# Reading a Nanobody Interface on a Four-Helix Bundle

The target is a four-helix bundle protein from Rhodospirillales, or possibly one domain of it.

Target sequence: MLLEVIYGELRDMWLVESQYEFSRFWLGQSRSYMSCAKARKRQPSLLVLMRLSQRLTSISAKYAAVATTEMERVNCYRLAALSDQVGNALGHQLLSGG

Starting nanobody: EVQLVESGGGLVQPGGSLRLSCAASGFTFDSFDRIGWVRRAPGKGEELVAGLRVLLGYTDYADSVKGRFTISADISKNTAYLQMNSLRVEDTAVYYCAKGNDPSDGGVIHWGQGTLVTVSS

Here is the predicted structure of the unmutated complex.
Amino acid sequence: MLLEVIYGELRDMWLVESQYEFSRFWLGQSRSYMSCAKARKRQPSLLVLMRLSQRLTSISAKYAAVATTEMERVNCYRLAALSDQVGNALGHQLLSGG
Amino acid sequence: EVQLVESGGGLVQPGGSLRLSCAASGFTFDSFDRIGWVRRAPGKGEELVAGLRVLLGYTDYADSVKGRFTISADISKNTAYLQMNSLRVEDTAVYYCAKGNDPSDGGVIHWGQGTLVTVSS
């Protein structure tokens, strides 16, 4: 599932610590959003994807501005790839009926 | 040596305000830090009162202090803060500053010595 992939990557980069934090900061939803969405196997809404895209863009820029180590520079590319994945999901949702 | 030093505690009346400071020495706060304030009231366990992820600007608060307390950090002064407004008797506790965890450090938490806040009429 897209959101689980994004969460896993952000956690591996230490940009999120828990599904509660992911739901609140990255998705702009209640603390329980991810656990409920996982349990019900629901796809994210257009609004959730837009919020996630906005967060990825903003945080990627902040991250790039302060990245100094090789690992941090690699993480800049990982963040850009996540932004592309969310952008592709947005495009698919808009095209398939909006 | 790595130290966090809290200050700003004291005796205050209910409804009053205090600002706690947490100065770091032996290291510098940076954009990848998580900073927290933990309190321990008499006869109670530790409660995470406020947390800040510096890079994200993300803050989280215990429900008991939400809307009254504000965590912040000034990286240029190597200092974190807890603004406590509308204080209540139940806010009486020792307040500890904590710096968690660079994941490259395996999640190591650094703690200060604590500063006592007493809210009493």

The site spans helices and loops. It offers hydrophobic surface at target Trp14, Phe25, Ile59, Tyr63, Val66 and Met71, alongside charged residues such as Glu17, Glu21 and Arg24. Numbering runs sequentially along each chain and follows no antibody scheme.

Every structure and outcome here is computed, and none is measured at the bench. Each mutant is compared with the current lead, the best design so far.

## Phe32 to Leu, Leu56 to Asp

Should these two swaps make the nanobody bind worse than the starting design?

Prediction: No, about the same, and neither is kept. In CDR1, binder Leu32 meets target Tyr63, Val66 and Glu72, as phenylalanine does. In CDR2, binder Asp56 keeps target Ile59 but trades Phe25 for Lys62. The pose shifts, so this tolerance may depend on rearrangement.

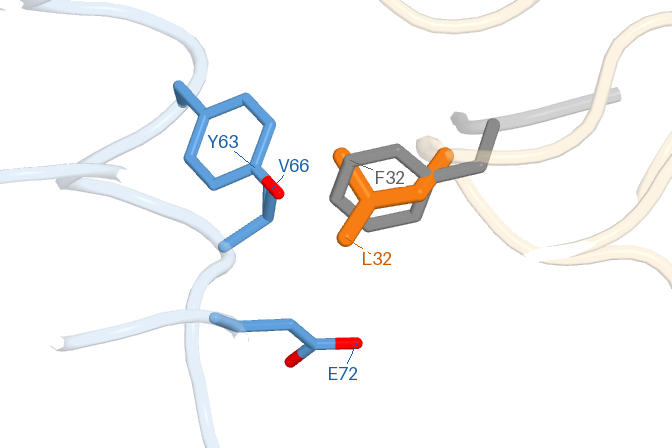
Phe32 to Leu beside target Tyr63, Val66 and Glu72, with the old side chain gray, the new one orange and target residues blue. Dashes in these pictures mark polar contacts in a single prediction; the text counts only contacts that most of the models share.

## Gly100 to Lys, Pro103 to Met

Is binding diminished by Gly100 to Lys with Pro103 to Met?

Prediction: No, it is enhanced, and this mutant becomes the current lead. In CDR3, binder Pro103 rests on target Trp14, whereas the longer methionine reaches target Met71. Neither residue at binder position 100 makes a lasting contact. The new hydrophobic pairing may help, though the swaps arrive together.

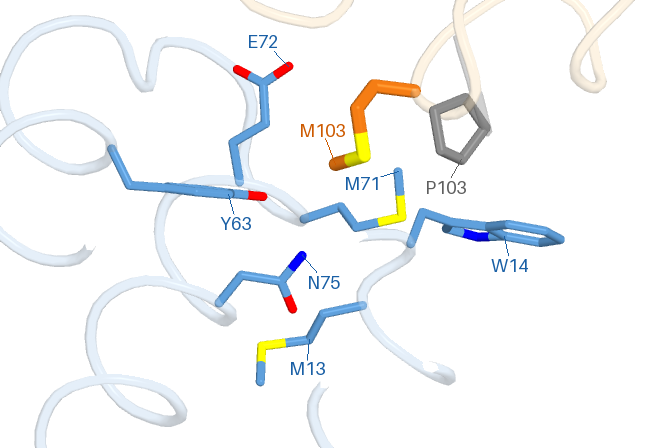
Pro103 to Met near target Trp14 and Met71, with the old binder laid onto the new pose.

## Leu55 to Trp, Leu56 to Tyr, Met103 to Tyr

Are these three aromatic swaps an improvement or a regression?

Prediction: A large regression. In the current lead, binder Leu55 lies against target Lys62 and Tyr63, binder Leu56 against target Phe25 and Ile59, and binder Met103 against target Met71. The mutant cannot be placed reliably. Larger rings may crowd CDR2.

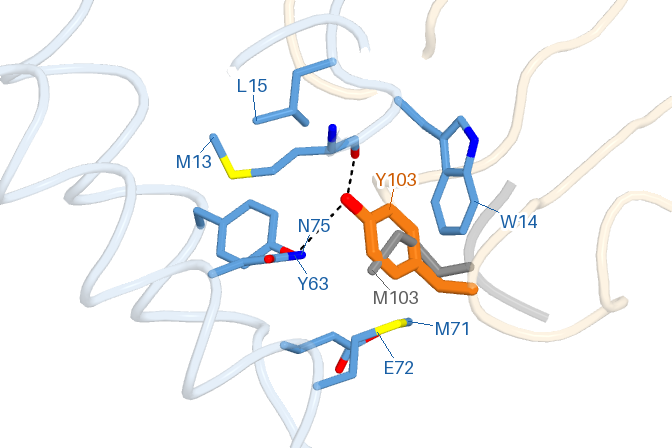
Met103 to Tyr among target Trp14, Tyr63 and Met71.

## Ser31 to Tyr, Leu55 to Trp

After Ser31 to Tyr and Leu55 to Trp, does binding go down?

Prediction: Yes, sharply. Binder Ser31 sits against target Val66 and binder Leu55 against target Lys62 and Tyr63, and enlarging both leaves no dependable pose. Both Trp55 mutants fare badly, suggesting limited room, although neither isolates that swap.

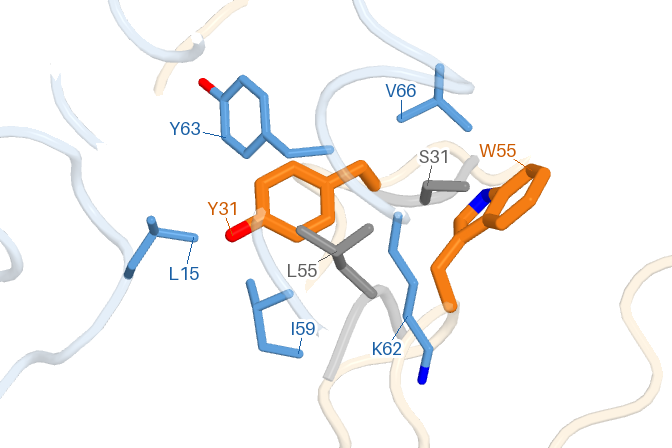
Ser31 to Tyr and Leu55 to Trp, laid onto the earlier pose near target Lys62, Tyr63 and Val66.

## Phe32 to Ala, Thr59 to Val

Which way do Phe32 to Ala and Thr59 to Val shift affinity?

Prediction: Steeply downward, with no convincing bound arrangement. Binder Phe32 covers target Tyr63, Val66 and Glu72, while binder Thr59 only grazes target Arg24. Losing the ring seems the likelier cause, since alanine's methyl group cannot span that surface.

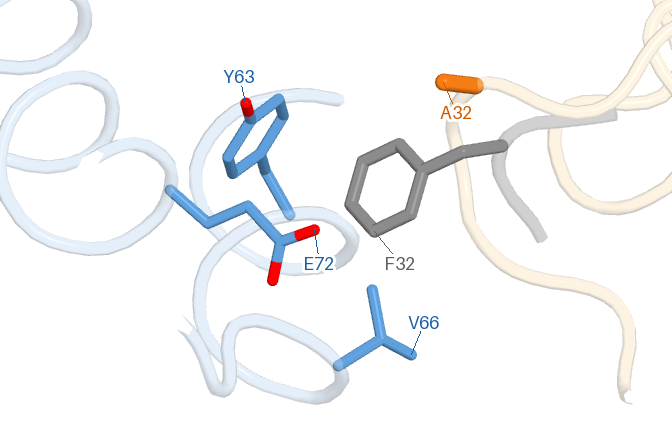
Phe32 to Ala, laid onto the earlier pose beside target Tyr63, Val66 and Glu72.

## Ser31 to Leu, Arg34 to His

Is the interaction likely to be reinforced by this pair?

Prediction: No, it is badly undermined, and the placement becomes uncertain. Binder Arg34 forms a salt bridge with target Glu17, which a shorter, mostly neutral histidine would struggle to keep. Leucine also adds bulk where binder Ser31 meets target Val66.

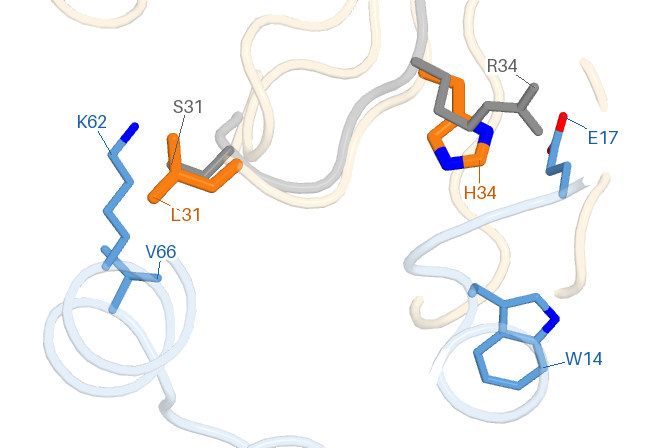
Ser31 to Leu and Arg34 to His, with target Glu17 and Val66.

## Phe32 to Met, Leu55 to Met, Tyr58 to Trp

Should this triple mutant bind worse than the current lead?

Prediction: Yes, far worse, and no trustworthy pose emerges. Binder Phe32 and Leu55 both touch target Tyr63, while binder Tyr58 lies on target Glu21, Arg24 and Phe25. Flexible methionines and a wider ring may disturb both patches at once.

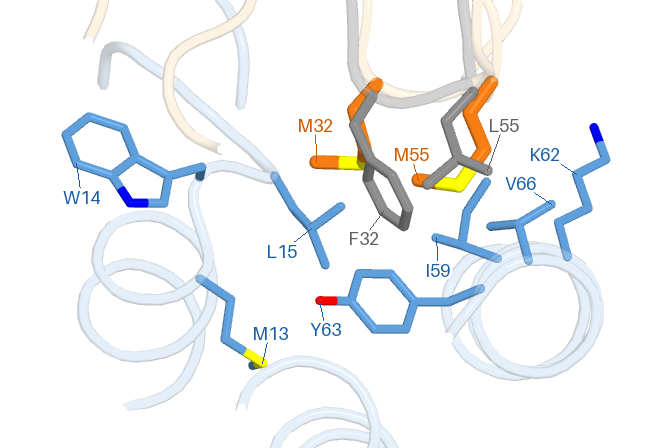
Leu55 to Met and Phe32 to Met around target Lys62, Tyr63 and Val66.

## Phe32 to Asn, Tyr58 to Phe

Is binding diminished by Phe32 to Asn with Tyr58 to Phe?

Prediction: Yes, greatly, and the nanobody finds no clear position. Asparagine puts a small polar group where binder Phe32 covers target Tyr63 and Val66. Binder Phe58 lacks tyrosine's hydroxyl, probably forfeiting the hydrogen bond to target Arg24. Either change could matter.

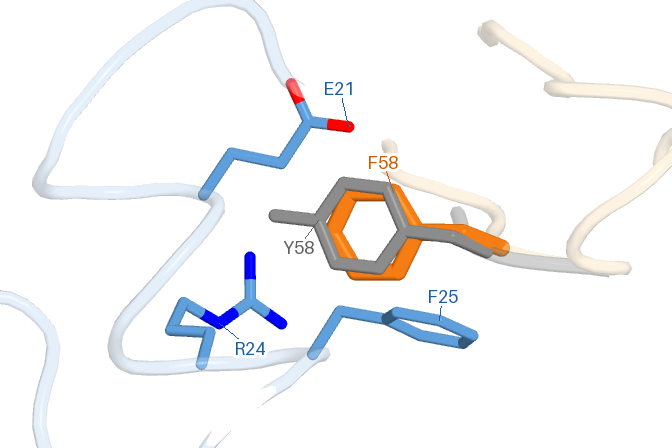
Tyr58 to Phe beside target Glu21, Arg24 and Phe25.

## Asp33 to Ser, Leu55 to Phe, Met103 to Pro

Is this combination an improvement or a regression?

Prediction: A regression. Binder Phe55 keeps leucine's partners and adds target Leu15, Ile59 and a backbone hydrogen bond with Lys62. Binder Lys100 gains a salt bridge to target Glu17, while binder position 33 stays unengaged. Binder Pro103 gives up target Met71 for Trp14, which may offset the gains. More contacts need not mean a better design.

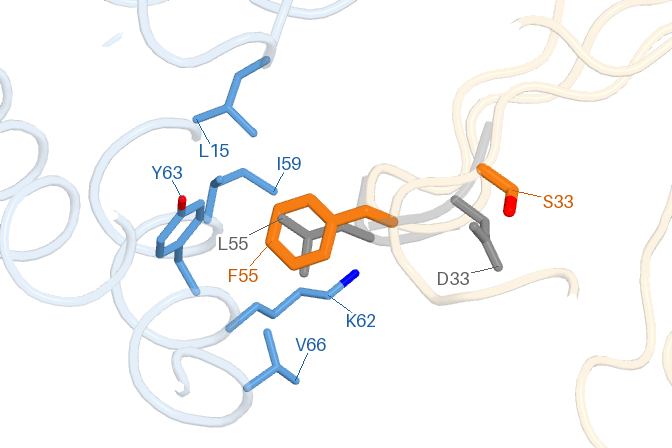
Leu55 to Phe and Asp33 to Ser, with target Leu15, Ile59, Lys62 and Tyr63.

## Lys100 to Asp, Met103 to Pro, Ile109 to Val

Does binding go down after these CDR3 swaps?

Prediction: Yes, a long way, leaving the pose unresolved. Of the three original binder residues, only Met103 makes steady contact, with target Met71. Reversing the charge at binder position 100 could also repel target Glu17.

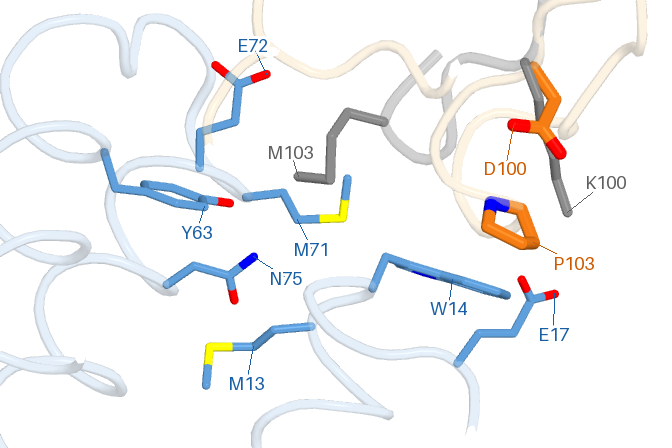
Met103 to Pro and Lys100 to Asp, laid onto the earlier pose near target Trp14, Glu17 and Met71.

## Arg34 to Trp, Leu56 to Ile

In which direction do Arg34 to Trp and Leu56 to Ile move affinity?

Prediction: Downward. Binder Ile56 preserves the contacts with target Phe25 and Ile59, but binder Trp34 loses the salt bridge to target Glu17. Binder Lys100 pairs with that glutamate instead, while binder Asp102 brings a negative charge close to it. Poorer charge matching is a plausible cause.

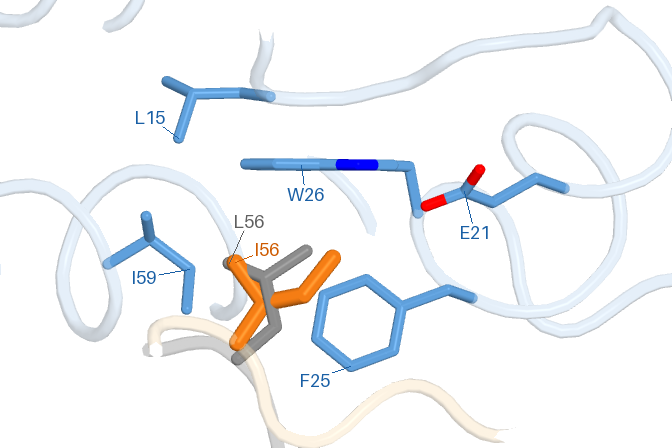
Leu56 to Ile beside target Phe25 and Ile59.

## Lys100 to Gly, Met103 to Pro, Val108 to Pro

Are these swaps likely to reinforce the interaction?

Prediction: No, they likely undermine it. Binder position 103 moves from target Met71 to Trp14, and binder Asp102 loses its own contact with that tryptophan. Binder positions 100 and 108 have no steady partner before or after. Undoing both earlier CDR3 swaps probably surrenders their benefit.

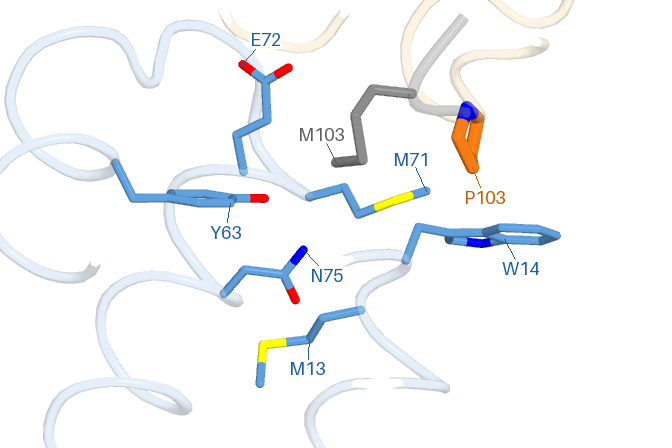
Met103 to Pro near target Trp14 and Met71.

## Arg53 to Asn, Met103 to Pro, Ile109 to Val

Should we expect this mutant to bind worse than the current lead?

Prediction: Yes, much worse, with no credible docking. The swaps remove binder Arg53, which bonds to the backbone of target Trp14 and pairs with target Glu21, and binder Met103, which reaches target Met71. Binder Ile109 has no regular partner. We cannot assign the loss to any single swap.

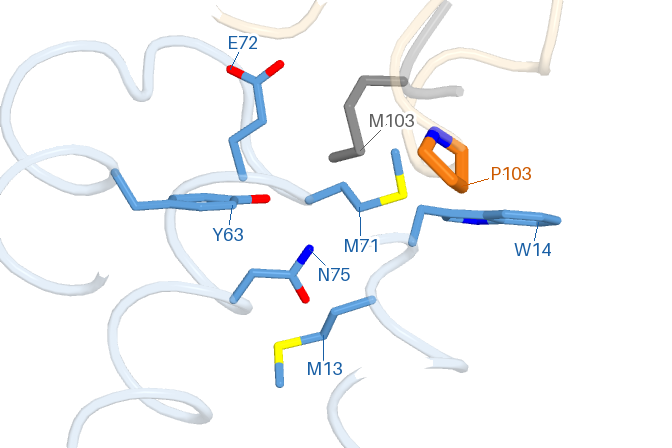
Met103 to Pro, laid onto the earlier pose near target Trp14, Tyr63 and Met71.

## Tyr58 to Gln, Thr59 to Ser, Met103 to Tyr

Is binding diminished in this mutant?

Prediction: No, it is enhanced, and all three swaps enter the current lead. Binder Tyr103 keeps target Met71, adds Trp14, Tyr63 and Glu72, and hydrogen-bonds to target Tyr63 and the Met13 backbone. A ring with a polar tip seems well suited here, so the earlier Tyr103 mutant probably suffers from its bulky CDR2 swaps.

Binder Gln58 keeps target Phe25, loses Arg24 and hydrogen-bonds to Glu21. Binder position 59 now brushes target Phe25 in place of Arg24.

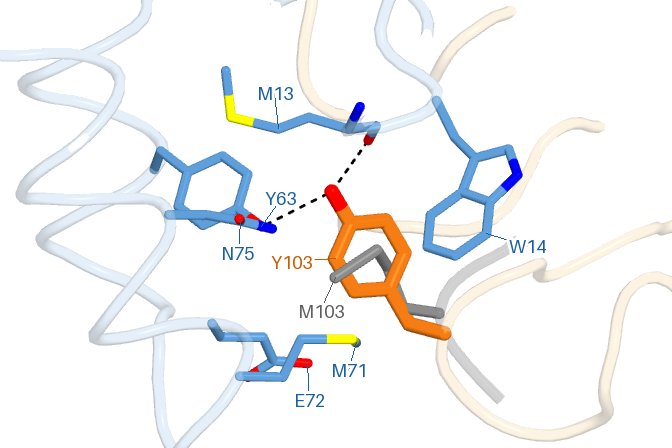
Met103 to Tyr among target Met13, Trp14, Tyr63 and Met71.

## Asp102 to Gly, Tyr103 to Val

Is Asp102 to Gly with Tyr103 to Val an improvement or a regression?

Prediction: A severe regression, without a reliable pose. Glycine removes the binder side chain beside target Trp14. Valine has neither tyrosine's reach nor its hydroxyl, so it probably cannot maintain the hydrogen bonds to target Met13 and Tyr63.

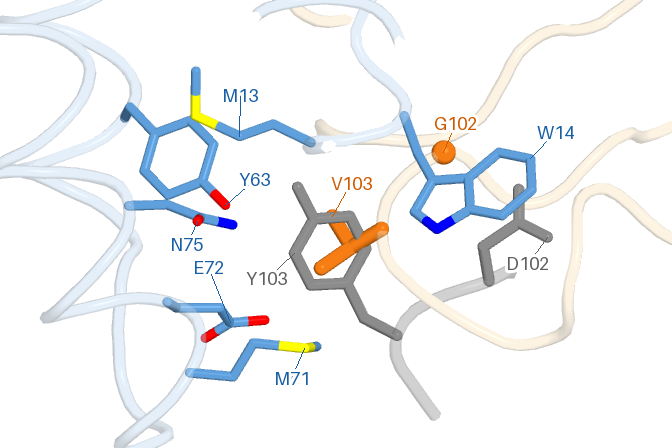
Tyr103 to Val and Asp102 to Gly near target Met13, Trp14 and Tyr63.

## Arg53 to Ala, Gln58 to Tyr, Asp102 to Gly

After these three swaps, does binding go down?

Prediction: No, it goes up, and this mutant becomes the current lead. Binder Ala53 gives up arginine's contacts with target Trp14, Leu15 and Glu21, but binder Arg34 takes over the salt bridge to that glutamate. Binder Tyr58 trades glutamine's hydrogen bond for packing across target Glu21, Arg24 and Phe25, and binder Leu56 regains target Phe25.

Binder Gly102 only skims target Trp14. Its tolerance here points to Val103 as the previous mutant's likely problem.

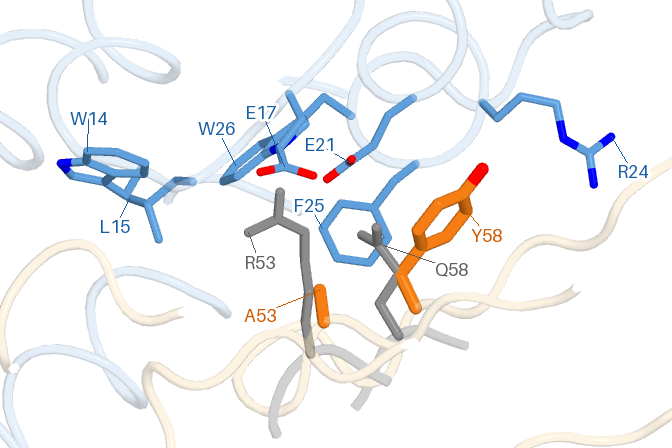
Gln58 to Tyr and Arg53 to Ala near target Trp14, Glu21, Arg24 and Phe25.

## Phe32 to Tyr, Tyr103 to Phe

Which way do Phe32 to Tyr and Tyr103 to Phe shift affinity?

Prediction: Far downward. Binder Tyr32 keeps the same partners. Binder Phe103 still touches target Tyr63 and Met71, but loses target Trp14 and the current lead's hydrogen bonds to target Met13, Tyr63 and Asn75. The missing hydroxyl is the likelier explanation, though the added one on binder Tyr32 may also carry a cost.

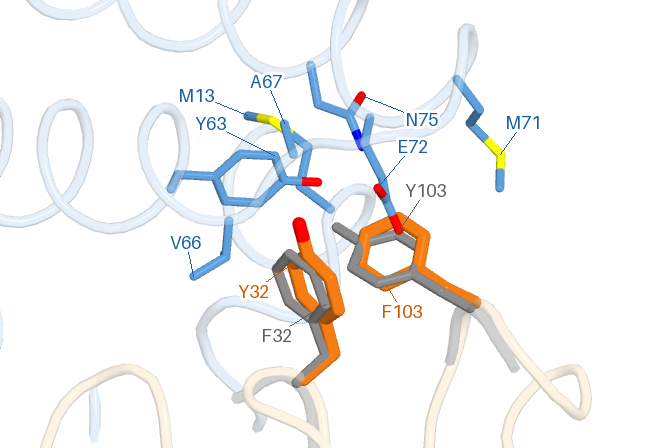
Tyr103 to Phe and Phe32 to Tyr around target Met13, Tyr63, Val66 and Asn75.

## Lys100 to His, Gly102 to Val, Gly106 to Val

Is the interaction likely to be reinforced by these CDR3 swaps?

Prediction: No, it is strongly undermined. In the current lead, binder Lys100 forms a salt bridge with target Glu17, which histidine hardly reaches. Binder Val102 settles against target Trp14, while binder Val106 loses glycine's faint contact with it. The lost charge pair and a stiffer loop may both contribute.

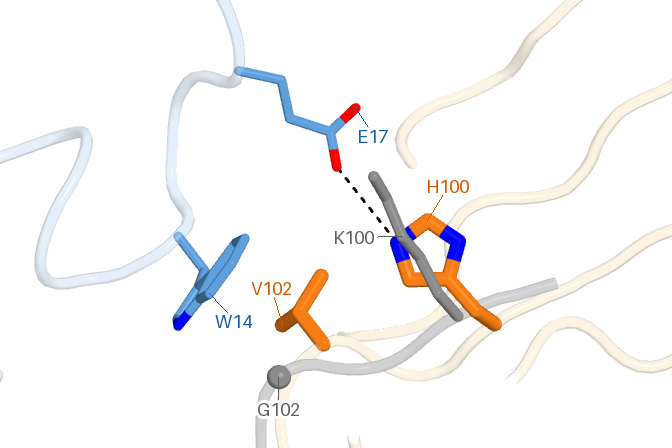
Lys100 to His and Gly102 to Val beside target Trp14 and Glu17.

## Leu55 to Phe, Gly102 to Ser, Tyr103 to Pro

Should this combination bind worse than the current lead?

Prediction: Yes, far worse. Binder Pro103 retains only target Trp14, losing tyrosine's hydrogen bonds. Binder Phe55 adds target Leu15 and a backbone hydrogen bond with Lys62, but binder Ser31 leaves target Val66. Binder Ser102, like glycine, stays marginal. The losses around binder position 103 probably dominate.

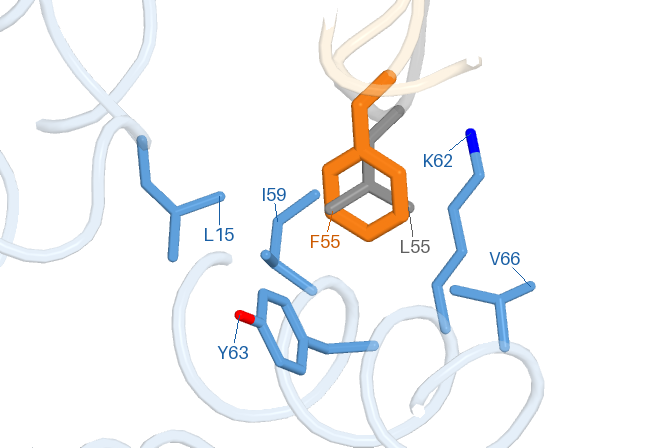
Leu55 to Phe beside target Leu15, Lys62 and Tyr63.

## What does this target want from a binder?

The best design is the lead produced by Arg53 to Ala, Gln58 to Tyr and Asp102 to Gly. It is predicted to bind far better than the start, with a confidently modelled interface. Its net swaps are Arg53 to Ala, Thr59 to Ser, Gly100 to Lys, Asp102 to Gly and Pro103 to Tyr.

Final sequence: EVQLVESGGGLVQPGGSLRLSCAASGFTFDSFDRIGWVRRAPGKGEELVAGLAVLLGYSDYADSVKGRFTISADISKNTAYLQMNSLRVEDTAVYYCAKKNGYSDGGVIHWGQGTLVTVSS

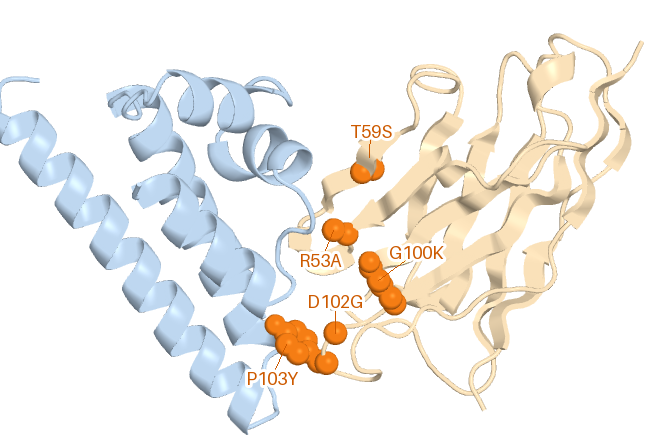
The final complex, with the target pale blue, the binder pale orange and side chains that differ from the start as orange spheres.

The predictions favor tyrosine at binder position 103, combining packing against target Trp14, Tyr63 and Met71 with hydrogen bonds to target Met13, Tyr63 and Asn75. They also favor long, positive side chains facing the acidic patch: binder Arg34 pairs with target Glu17 and Glu21, and binder Lys100 with target Glu17. In that setting, binder positions 53 and 102 can be small.

The remaining favored packing comes from binder Ser31, Phe32 and Leu55 along the target helix bearing Lys62, Tyr63 and Val66, and from binder Leu56 and Tyr58 around target Phe25.

Because every mutant combines swaps, the warnings are inferences. The predictions disfavor tryptophan at binder position 55, bulk at 31, small residues at 32, loss of positive charge at 34 or 100, and replacing Tyr103 with a side chain that cannot make its hydrogen bonds.